The target was a bacterial phosphonate metabolism protein of the transferase hexapeptide repeat family.

Target sequence: MVYIKSHNPDPEITLGSFPLISEKARVRSAELGRYTELRDHVEFVESSLGDYSYVMERSSIVYSTIGKFVNIASDVRINPGNHPMHWVSQHHIMYRRKQYGVAGSDDESFFAERRLRKVVIGHDVWIGHGATIMPGVSIGNGAIIGAGSVVTHDVAPYTIVAGVPEKEIRSRFRSSTRDAIERTCWWDWDHETIRERIDDFRDVDRFLALYGSR

Starting binder: SDELEAELKKLSSKELLALLNRLLDAIERYQRKKRKGEATDEDEEQYEEDDGIFQITVRVYLKKEGRYGYYDVTRGRLIIQPSEDDDDDYYR

Backbone model:
Amino acid sequence: MVYIKSHNPDPEITLGSFPLISEKARVRSAELGRYTELRDHVEFVESSLGDYSYVMERSSIVYSTIGKFVNIASDVRINPGNHPMHWVSQHHIMYRRKQYGVAGSDDESFFAERRLRKVVIGHDVWIGHGATIMPGVSIGNGAIIGAGSVVTHDVAPYTIVAGVPEKEIRSRFRSSTRDAIERTCWWDWDHETIRERIDDFRDVDRFLALYGSR
Amino acid sequence: SDELEAELKKLSSKELLALLNRLLDAIERYQRKKRKGEATDEDEEQYEEDDGIFQITVRVYLKKEGRYGYYDVTRGRLIIQPSEDDDDDYYR
Repeated sequence: MVYIKSHNPDPEITLGSFPLISEKARVRSAELGRYTELRDHVEFVESSLGDYSYVMERSSIVYSTIGKFVNIASDVRINPGNHPMHWVSQHHIMYRRKQYGVAGSDDESFFAERRLRKVVIGHDVWIGHGATIMPGVSIGNGAIIGAGSVVTHDVAPYTIVAGVPEKEIRSRFRSSTRDAIERTCWWDWDHETIRERIDDFRDVDRFLALYGSR
Repeated sequence: SDELEAELKKLSSKELLALLNRLLDAIERYQRKKRKGEATDEDEEQYEEDDGIFQITVRVYLKKEGRYGYYDVTRGRLIIQPSEDDDDDYYR
């Protein structure tokens, strides 16, 4: 007896090469990699999301480049809009001029400058629930952003930060271990390789014995 | 064609996504075999451009956004095109 499976041979497999985008998400001017997911009420605008990265409910991301294997929890805000605190007025009437009927066009140069202050997030980053990442911040590979934090400065790779404003808590690893993991570039492995090696990730010493060449 | 479009409209969103992922998986497996030199004549009976700048894209319609996007199979990226209007109307 020959048995032909349905469209999805294992219904528990919910991710694939094509991004899984909630119908309640708002996505515009975006690039999304393989095995990515945007959940309900996510706003994802003028940004890119690398392979295996996901964004949980109600998070808002604008003008950001996000690497692979990134964990973005719910209610996260990345790159909130700035106001021009050094102008006479910082009210958005000064650049959203059409909305208030005070000019025939908005202030294009203001928005162009806002777009230039991109947030850059590396690979294997964990951004905790309710965190805020301020404009222009870079977050290194393997970093952890504690829940509820407001991050105003760049975060070094494999560094754990938390608080408002953020403070360094500690590194995930000693520098030799961090550097060895970094050299593997494991986030660039294709899906078959990840599948074959998935059981080796739990123990850092074993992982480096197998894959951590100089 | 109109006939293909009519048949695709009969599928649920989950069925379409599953079908799309199976197609993309097959294309990616073929590309891996070709890069590694493992493709055979049977595997290559589909039309094949020689080396160089060969790129595969799939045009998709994003109904909720009311616009087209492109899936770049080689890069593994879904590219959602910008809106014509008021990009800044969506920021606070």

Every structure and outcome here came from prediction, and no affinity was measured.

## Variant 1: L20F and R92H

We begin with L20F and R92H, a variant whose predicted binding was judged equivalent to that of the starting baseline. The binder gained an aromatic ring in its second helix and traded its terminal arginine for histidine. Neither design settled into a reliable pose, so there were no contacts to interpret, and the baseline stayed.

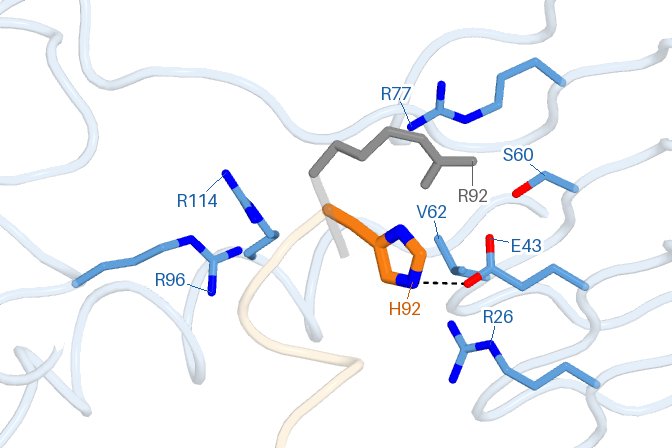
R92H, with the old side chain in gray, the new one in orange, and target residues including Arg96 and Arg114 in blue. The close-ups each come from a single predicted structure, whose polar contacts are dashed; the description keeps to bonds found in a majority of the models.

## Variant 2: L20Q and D87Q

The L20Q and D87Q substitutions reduced predicted affinity for the target. One made a hydrophobic position in the binder's second helix polar, and the other removed a negative charge from its fourth helix. With the pose uncertain before and after, the drop could not be traced to a contact. Both were discarded.

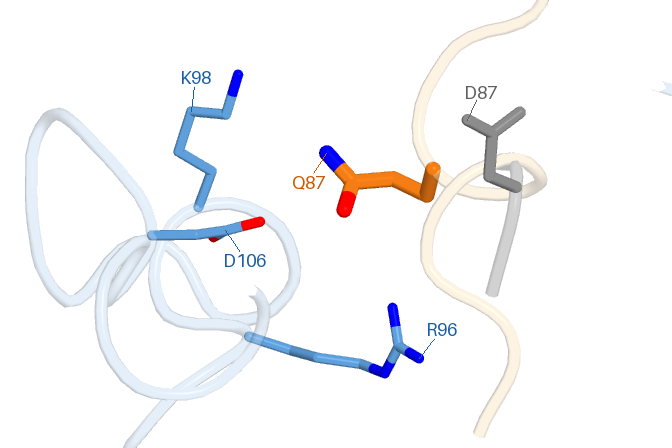
D87Q near target Arg96, Lys98 and Asp106, with the old binder laid onto the new pose.

## Variant 3: Y61H and R77M

With Y61H and R77M, the binder was a stronger predicted hit than the baseline, and a defined pose emerged. Binder Met77, in the second strand, packed against target Glu31, Leu32 and Gly33. His61, in the binder's third helix, made no consistent contact.

Methionine is flexible and uncharged, and may have lain along this stretch more easily than arginine. But the histidine could have acted indirectly, so the credit belonged to the pair. This became the baseline.

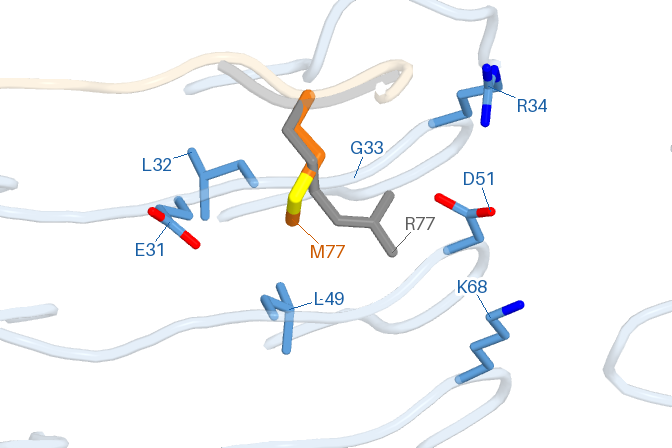
R77M and its target surroundings, including Glu31, Leu32 and Gly33.

## Variant 4: L17R and R67Y

Compared with the new baseline, the L17R and R67Y variant was predicted to bind worse. Leu17, in the binder's second helix, had packed on target Phe18. Binder Arg67, in a loop, had rested against target Arg28, putting two positive charges close together.

You might have expected removing that repulsion to help, yet the variant had no dependable pose. Placing a charge beside the phenylalanine ring may have cost more, though the two effects could not be separated. Neither substitution was kept.

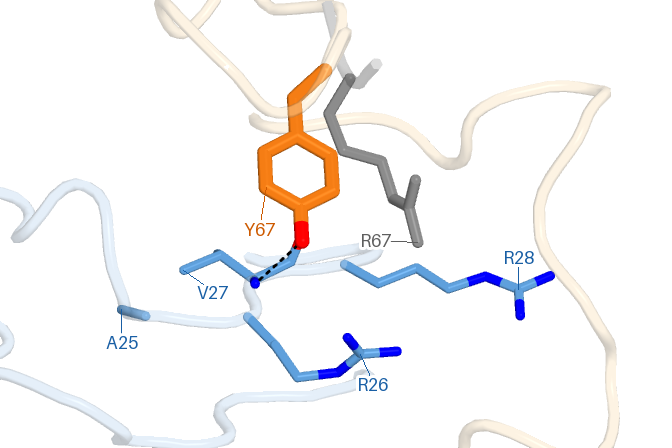
R67Y beside target Ala25, Arg26, Val27 and Arg28.

## Variant 5: N21V and L78V

The N21V and L78V substitutions sharply reduced predicted affinity. Binder Asn21, in the second helix, had packed on target Gly16 and hydrogen-bonded to the backbone of Ser17 and Phe18. Binder Leu78, in the second strand, had packed on target Phe18, Pro19 and Leu32, while pairing backbone to backbone with Leu32.

Valine has no amide for those side-chain hydrogen bonds, and it reaches less far than leucine. Either loss could explain why the pose became uncertain. The baseline stood.

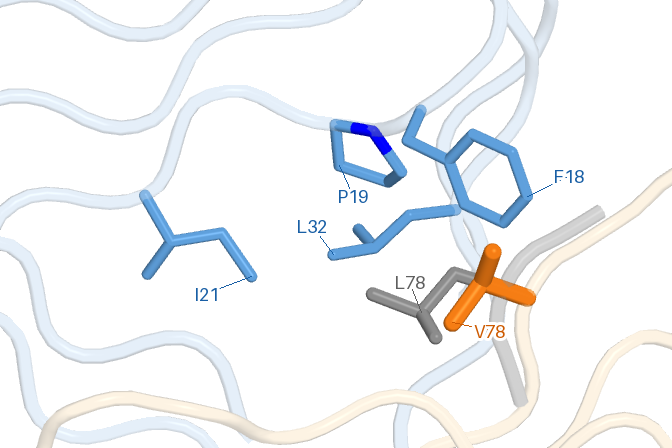
L78V among target Phe18, Pro19, Ile21 and Leu32.

## Variant 6: H61S and I80V

The binder carrying H61S and I80V was a comparable hit to the baseline in the predictions. Like the isoleucine before it, binder Val80 packed on target Val27 and formed backbone hydrogen bonds with Ser29 and Ala30, and it also packed on Ala30. Both side chains are branched and suit a strand, which probably preserved the pairing.

Binder Ser61 touched target Met1, where histidine had lacked a regular partner. Elsewhere, binder Lys14 formed a salt bridge with target Glu12, and binder Lys63 met target Tyr3. These additions brought no net gain, and the variant was set aside.

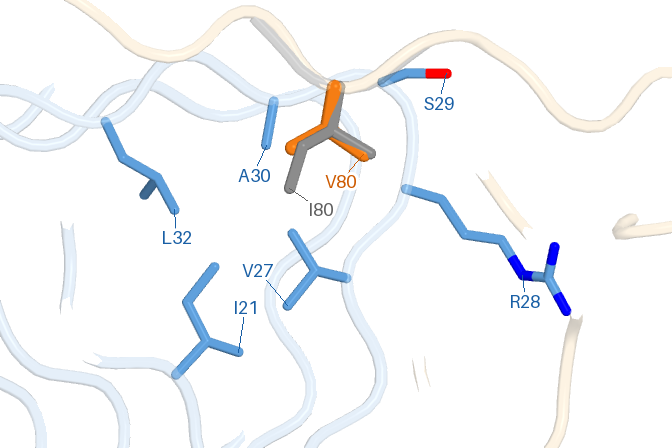
I80V with target residues including Val27, Ser29 and Ala30.

## Variant 7: Q81L and R92K

For Q81L and R92K, computed binding was judged equivalent to the baseline's. Binder position 81, in a loop, only grazed target Ser29 as either residue. Binder Arg92 had formed salt bridges with target Asp106 and Glu108, packed on Phe111 and Arg115, and made backbone hydrogen bonds to Arg96 and Arg114.

Lysine held none of these, and binder Tyr91 also left target Arg28. That so much could go without a penalty suggested that the tail contributed little. The baseline was unchanged.

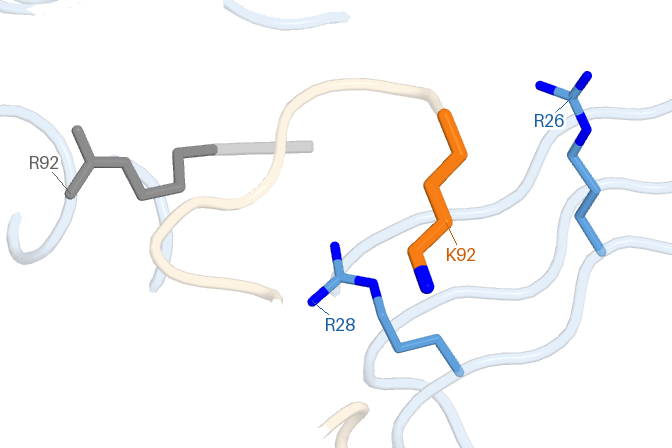
R92K with target Arg26 and Arg28, the old binder laid onto the new pose.

## Variant 8: E28D and I79G

Together, E28D and I79G greatly lowered predicted affinity, leaving no trustworthy pose. Glu28, in the binder's second helix, had hydrogen-bonded to target Ser17 and formed a salt bridge with Arg34. Binder Ile79 had packed on target Glu31.

Aspartate keeps the charge but shortens the reach. Glycine removes the side chain and loosens the backbone, here in the middle of the strand that paired with the target. Either might have done the damage, and both were dropped.

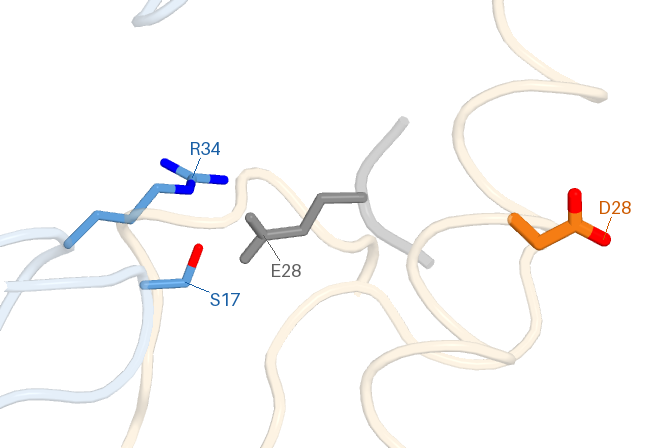
E28D near target Ser17 and Arg34, with the variant laid onto the earlier design's pose.

## Variant 9: L78M and I79N

With L78M and I79N, the binder was a far weaker predicted hit, again without a settled pose. Methionine kept binder position 78 hydrophobic but changed the shape offered to target Phe18, Pro19 and Leu32. Asparagine replaced the isoleucine that had lain against target Glu31.

Like glycine, asparagine favors strands less than isoleucine does, so a disturbed strand was a plausible common cause, although neither was tested alone. The baseline remained.

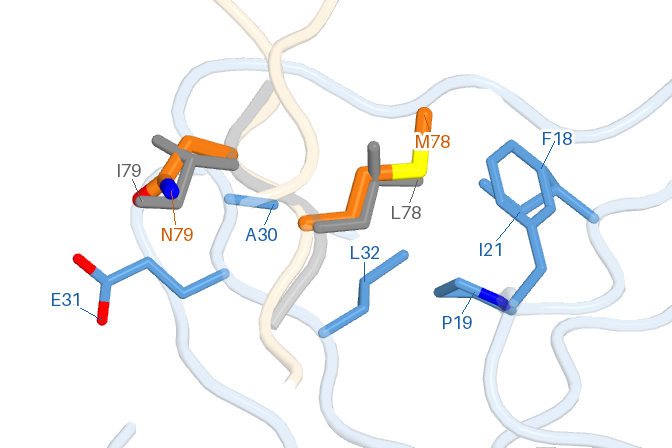
L78M and I79N beside target residues including Phe18, Pro19, Glu31 and Leu32.

## Variant 10: E65Y and R75N

The E65Y and R75N variant was judged worse than the baseline in modelled binding. Glu65, in the binder's third helix, had only brushed target Ala25, Arg26 and Val27. Binder Arg75, in a loop, had formed a salt bridge with target Glu31.

A short, neutral asparagine cannot replace that charge pair, which may be why the pose was no longer well defined. The bulky tyrosine could also have interfered. Neither went forward.

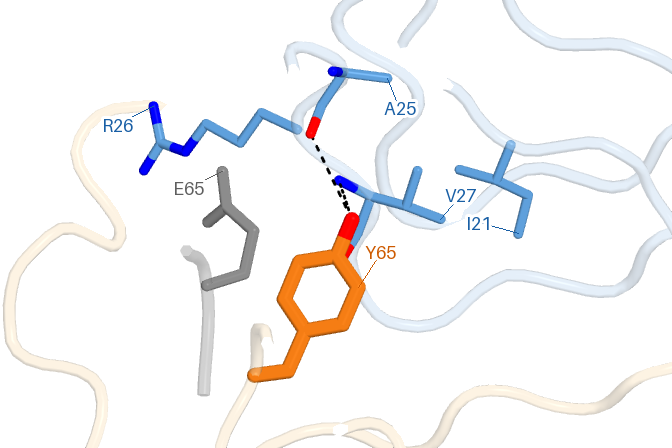
E65Y near target Ile21, Ala25, Arg26 and Val27.

## Variant 11: E28R and L78F

The E28R and L78F substitutions cut predicted affinity steeply, and no clear pose survived. Binder Arg28 put a positive charge where glutamate had paired with target Arg34. Binder Phe78 put a rigid ring where leucine had fitted against target Phe18, Pro19 and Leu32.

Smaller, more flexible and larger replacements for binder Leu78 had now all accompanied large losses. That suggested a close shape requirement, though each came with a second suspect substitution. This pair was rejected too.

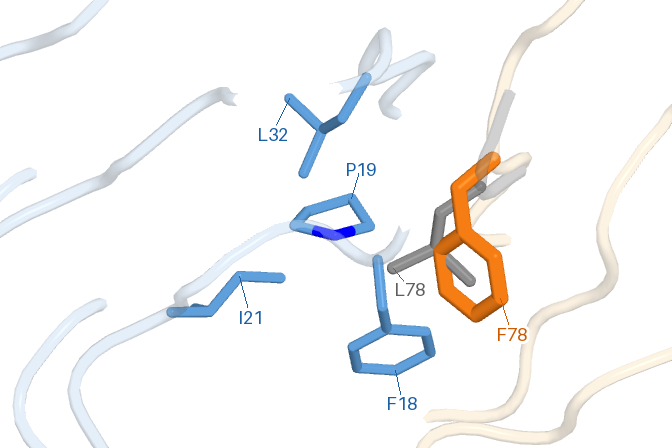
L78F among target Phe18, Pro19, Ile21 and Leu32.

## Variant 12: D51L and D88Y

The binder with D51L and D88Y was a much stronger predicted hit than the baseline. Position 51, in its third helix, had no lasting target contact before or after. In its fourth helix, Asp88 gave up a salt bridge with target Arg28, and the tyrosine only skimmed Arg26.

Those local changes did not explain the gain, but the pose had shifted. Binder Phe54, Val58 and His61 now packed on target Phe18, while binder Val60 left it. Binder Arg67 also moved away from the like-charged target Arg28. Better burial of the ring and less repulsion may have paid off, though neither substitution could be credited alone. This became the baseline.

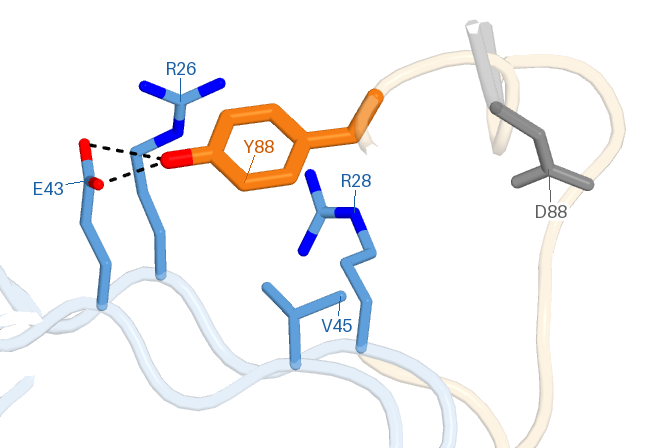
D88Y with target Arg26, Arg28, Glu43 and Val45.

## Variant 13: L17R and R67Y

L17R and R67Y returned on this baseline, and their predicted binding was judged equivalent to it. Binder Leu17 had packed on target Phe18, whereas arginine hydrogen-bonded to the backbone of target Thr14 and Phe18 and packed on Leu20.

Binder Arg67 had packed on target Ile21 and bonded to the backbone of Ser22 and Ala25. Tyrosine instead bonded to the backbone of Ala25 and Val27 and packed on Val27. Binder Ile80 also picked up target Ala30. A pair that had hurt earlier was now tolerated, perhaps because the shifted pose offered replacement contacts. It was not adopted.

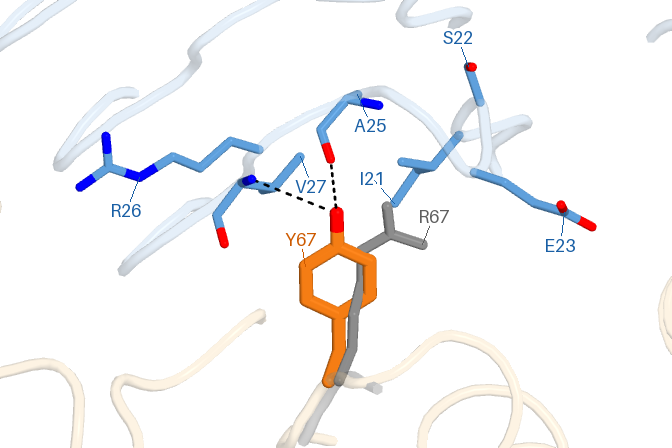
R67Y beside the target stretch that includes Ile21, Ser22, Ala25 and Val27.

## Variant 14: S12T and S13L

The S12T and S13L substitutions were neutral with respect to predicted affinity. Binder position 12, in a loop, made no regular contact either way. In the second helix, binder Leu13 packed on target Glu23, which serine had scarcely reached, but leucine offers a carboxylate little.

Binder Glu28 lost its hydrogen bond to target Ser17, while binder Glu65 escaped a like-charge approach to target Glu23. These changes may have cancelled, and the baseline held.

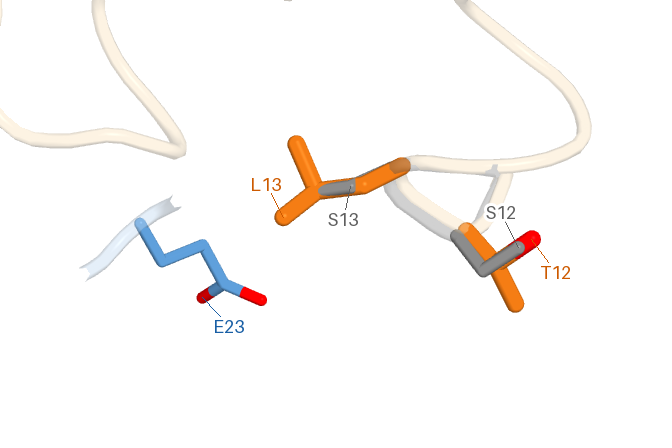
S12T and S13L near target Glu23.

## Variant 15: E15R and D89N

With E15R and D89N, the binder was predicted to be a comparable hit. Glu15, in its second helix, had packed on target Ser6, and arginine instead formed a salt bridge with target Asp10. Binder Asn89 made a backbone hydrogen bond to target Arg96, which aspartate had hardly touched.

Binder Ser12, Lys14 and Ala18 gained contacts with target Asp10, Ile13 and Pro11 respectively, while binder Glu28 lost its bond to target Ser17. More contacts, probably at the margin of the site, did not add up to an improvement, so the baseline stayed.

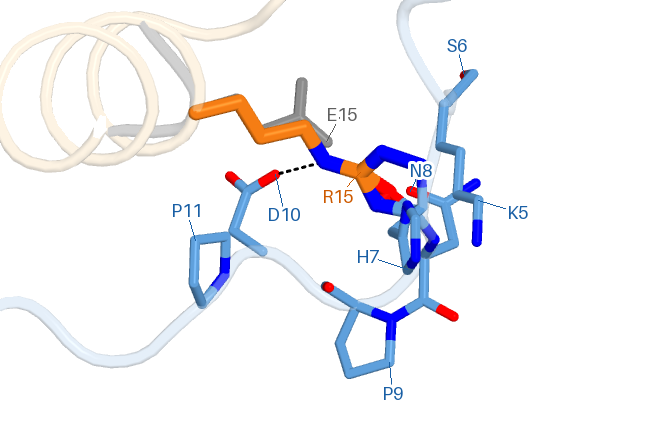
E15R alongside target residues Lys5 to Pro11, including Ser6 and Asp10.

## Variant 16: L20A and D89Y

The L20A and D89Y variant was judged level with the baseline in computed binding. Binder Ala20 still packed on target Phe18, as leucine had, and binder Asn21 now touched the ring too, perhaps compensating for the smaller neighbor. Binder Asp25 lost its hydrogen bond to target Ser17. Tyr89, in the binder's fourth helix, remained as marginal to target Arg96 as aspartate had been. Neither substitution was retained.

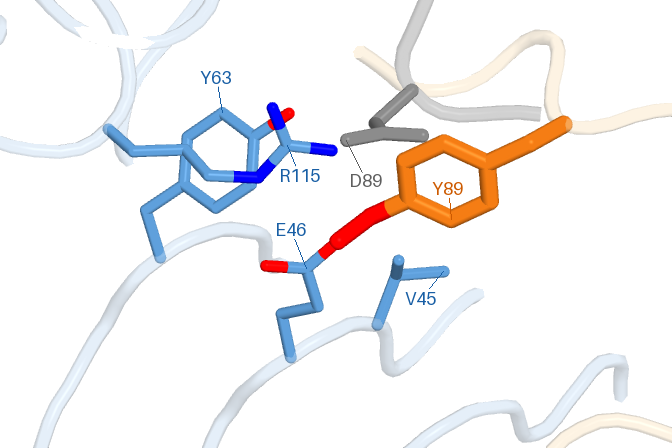
D89Y with target Val45, Glu46, Tyr63 and Arg115, the old binder laid onto the new pose.

## Variant 17: E15G and D86E

The E15G and D86E substitutions left predicted affinity essentially unchanged. Binder Gly15 gave up the contact with target Ser6, which apparently mattered little. In a loop, binder Glu86 kept aspartate's packing and salt bridge with target Arg28, suggesting that either acid could reach. Binder Asp89 gained a backbone hydrogen bond to target Arg96. The baseline was kept.

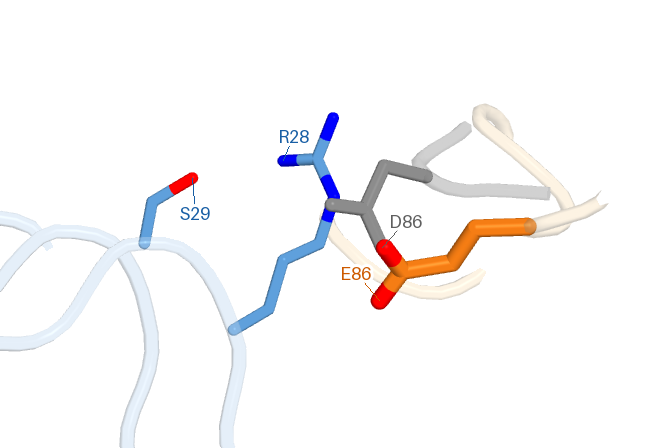
D86E beside target Arg28 and Ser29.

## What the target wanted

The best design was variant 12, carrying D51L, Y61H, R77M and D88Y. It had a confident modelled interface and was predicted to bind far better than the start.

Final binder: SDELEAELKKLSSKELLALLNRLLDAIERYQRKKRKGEATDEDEEQYEEDLGIFQITVRVHLKKEGRYGYYDVTRGMLIIQPSEDDDYDYYR

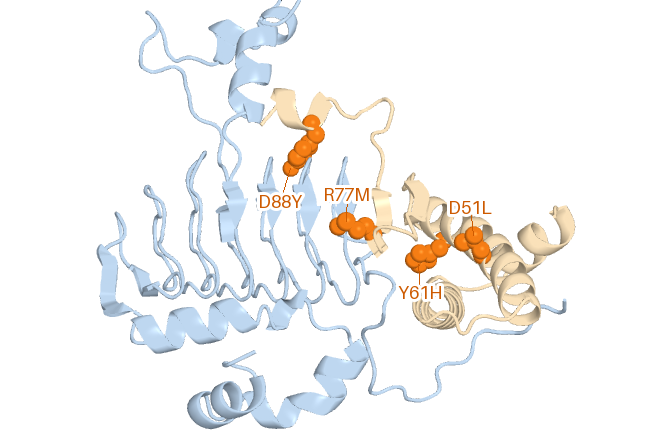
The final complex, with the target in pale blue, the binder in pale orange, and side chains that differ from the start as orange spheres.

So what did the predictions favor? First, they favored enclosing target Phe18 in mostly hydrophobic side chains: binder Leu17, Leu20, Leu24, Phe54, Val58, His61, Tyr71 and Leu78. Alanine was tolerated at position 20.

Second, they favored a binder strand paired with the target backbone at Ser29, Ala30 and Leu32, with methionine at 77, leucine at 78, isoleucine at 79, and isoleucine or valine at 80.

Third, they favored well-placed polar partners: binder Asn21 for the backbone of target Ser17 and Phe18, binder Glu28 near target Ser17, binder Arg75 for target Glu31, and an acid at binder position 86 for target Arg28.

The changes to avoid were reshaping binder Leu78, putting glycine or asparagine at 79, and replacing Asn21, Glu28 or Arg75, although all that evidence came from paired substitutions. Extra contacts from binder positions 13, 15 and 89 brought no predicted benefit.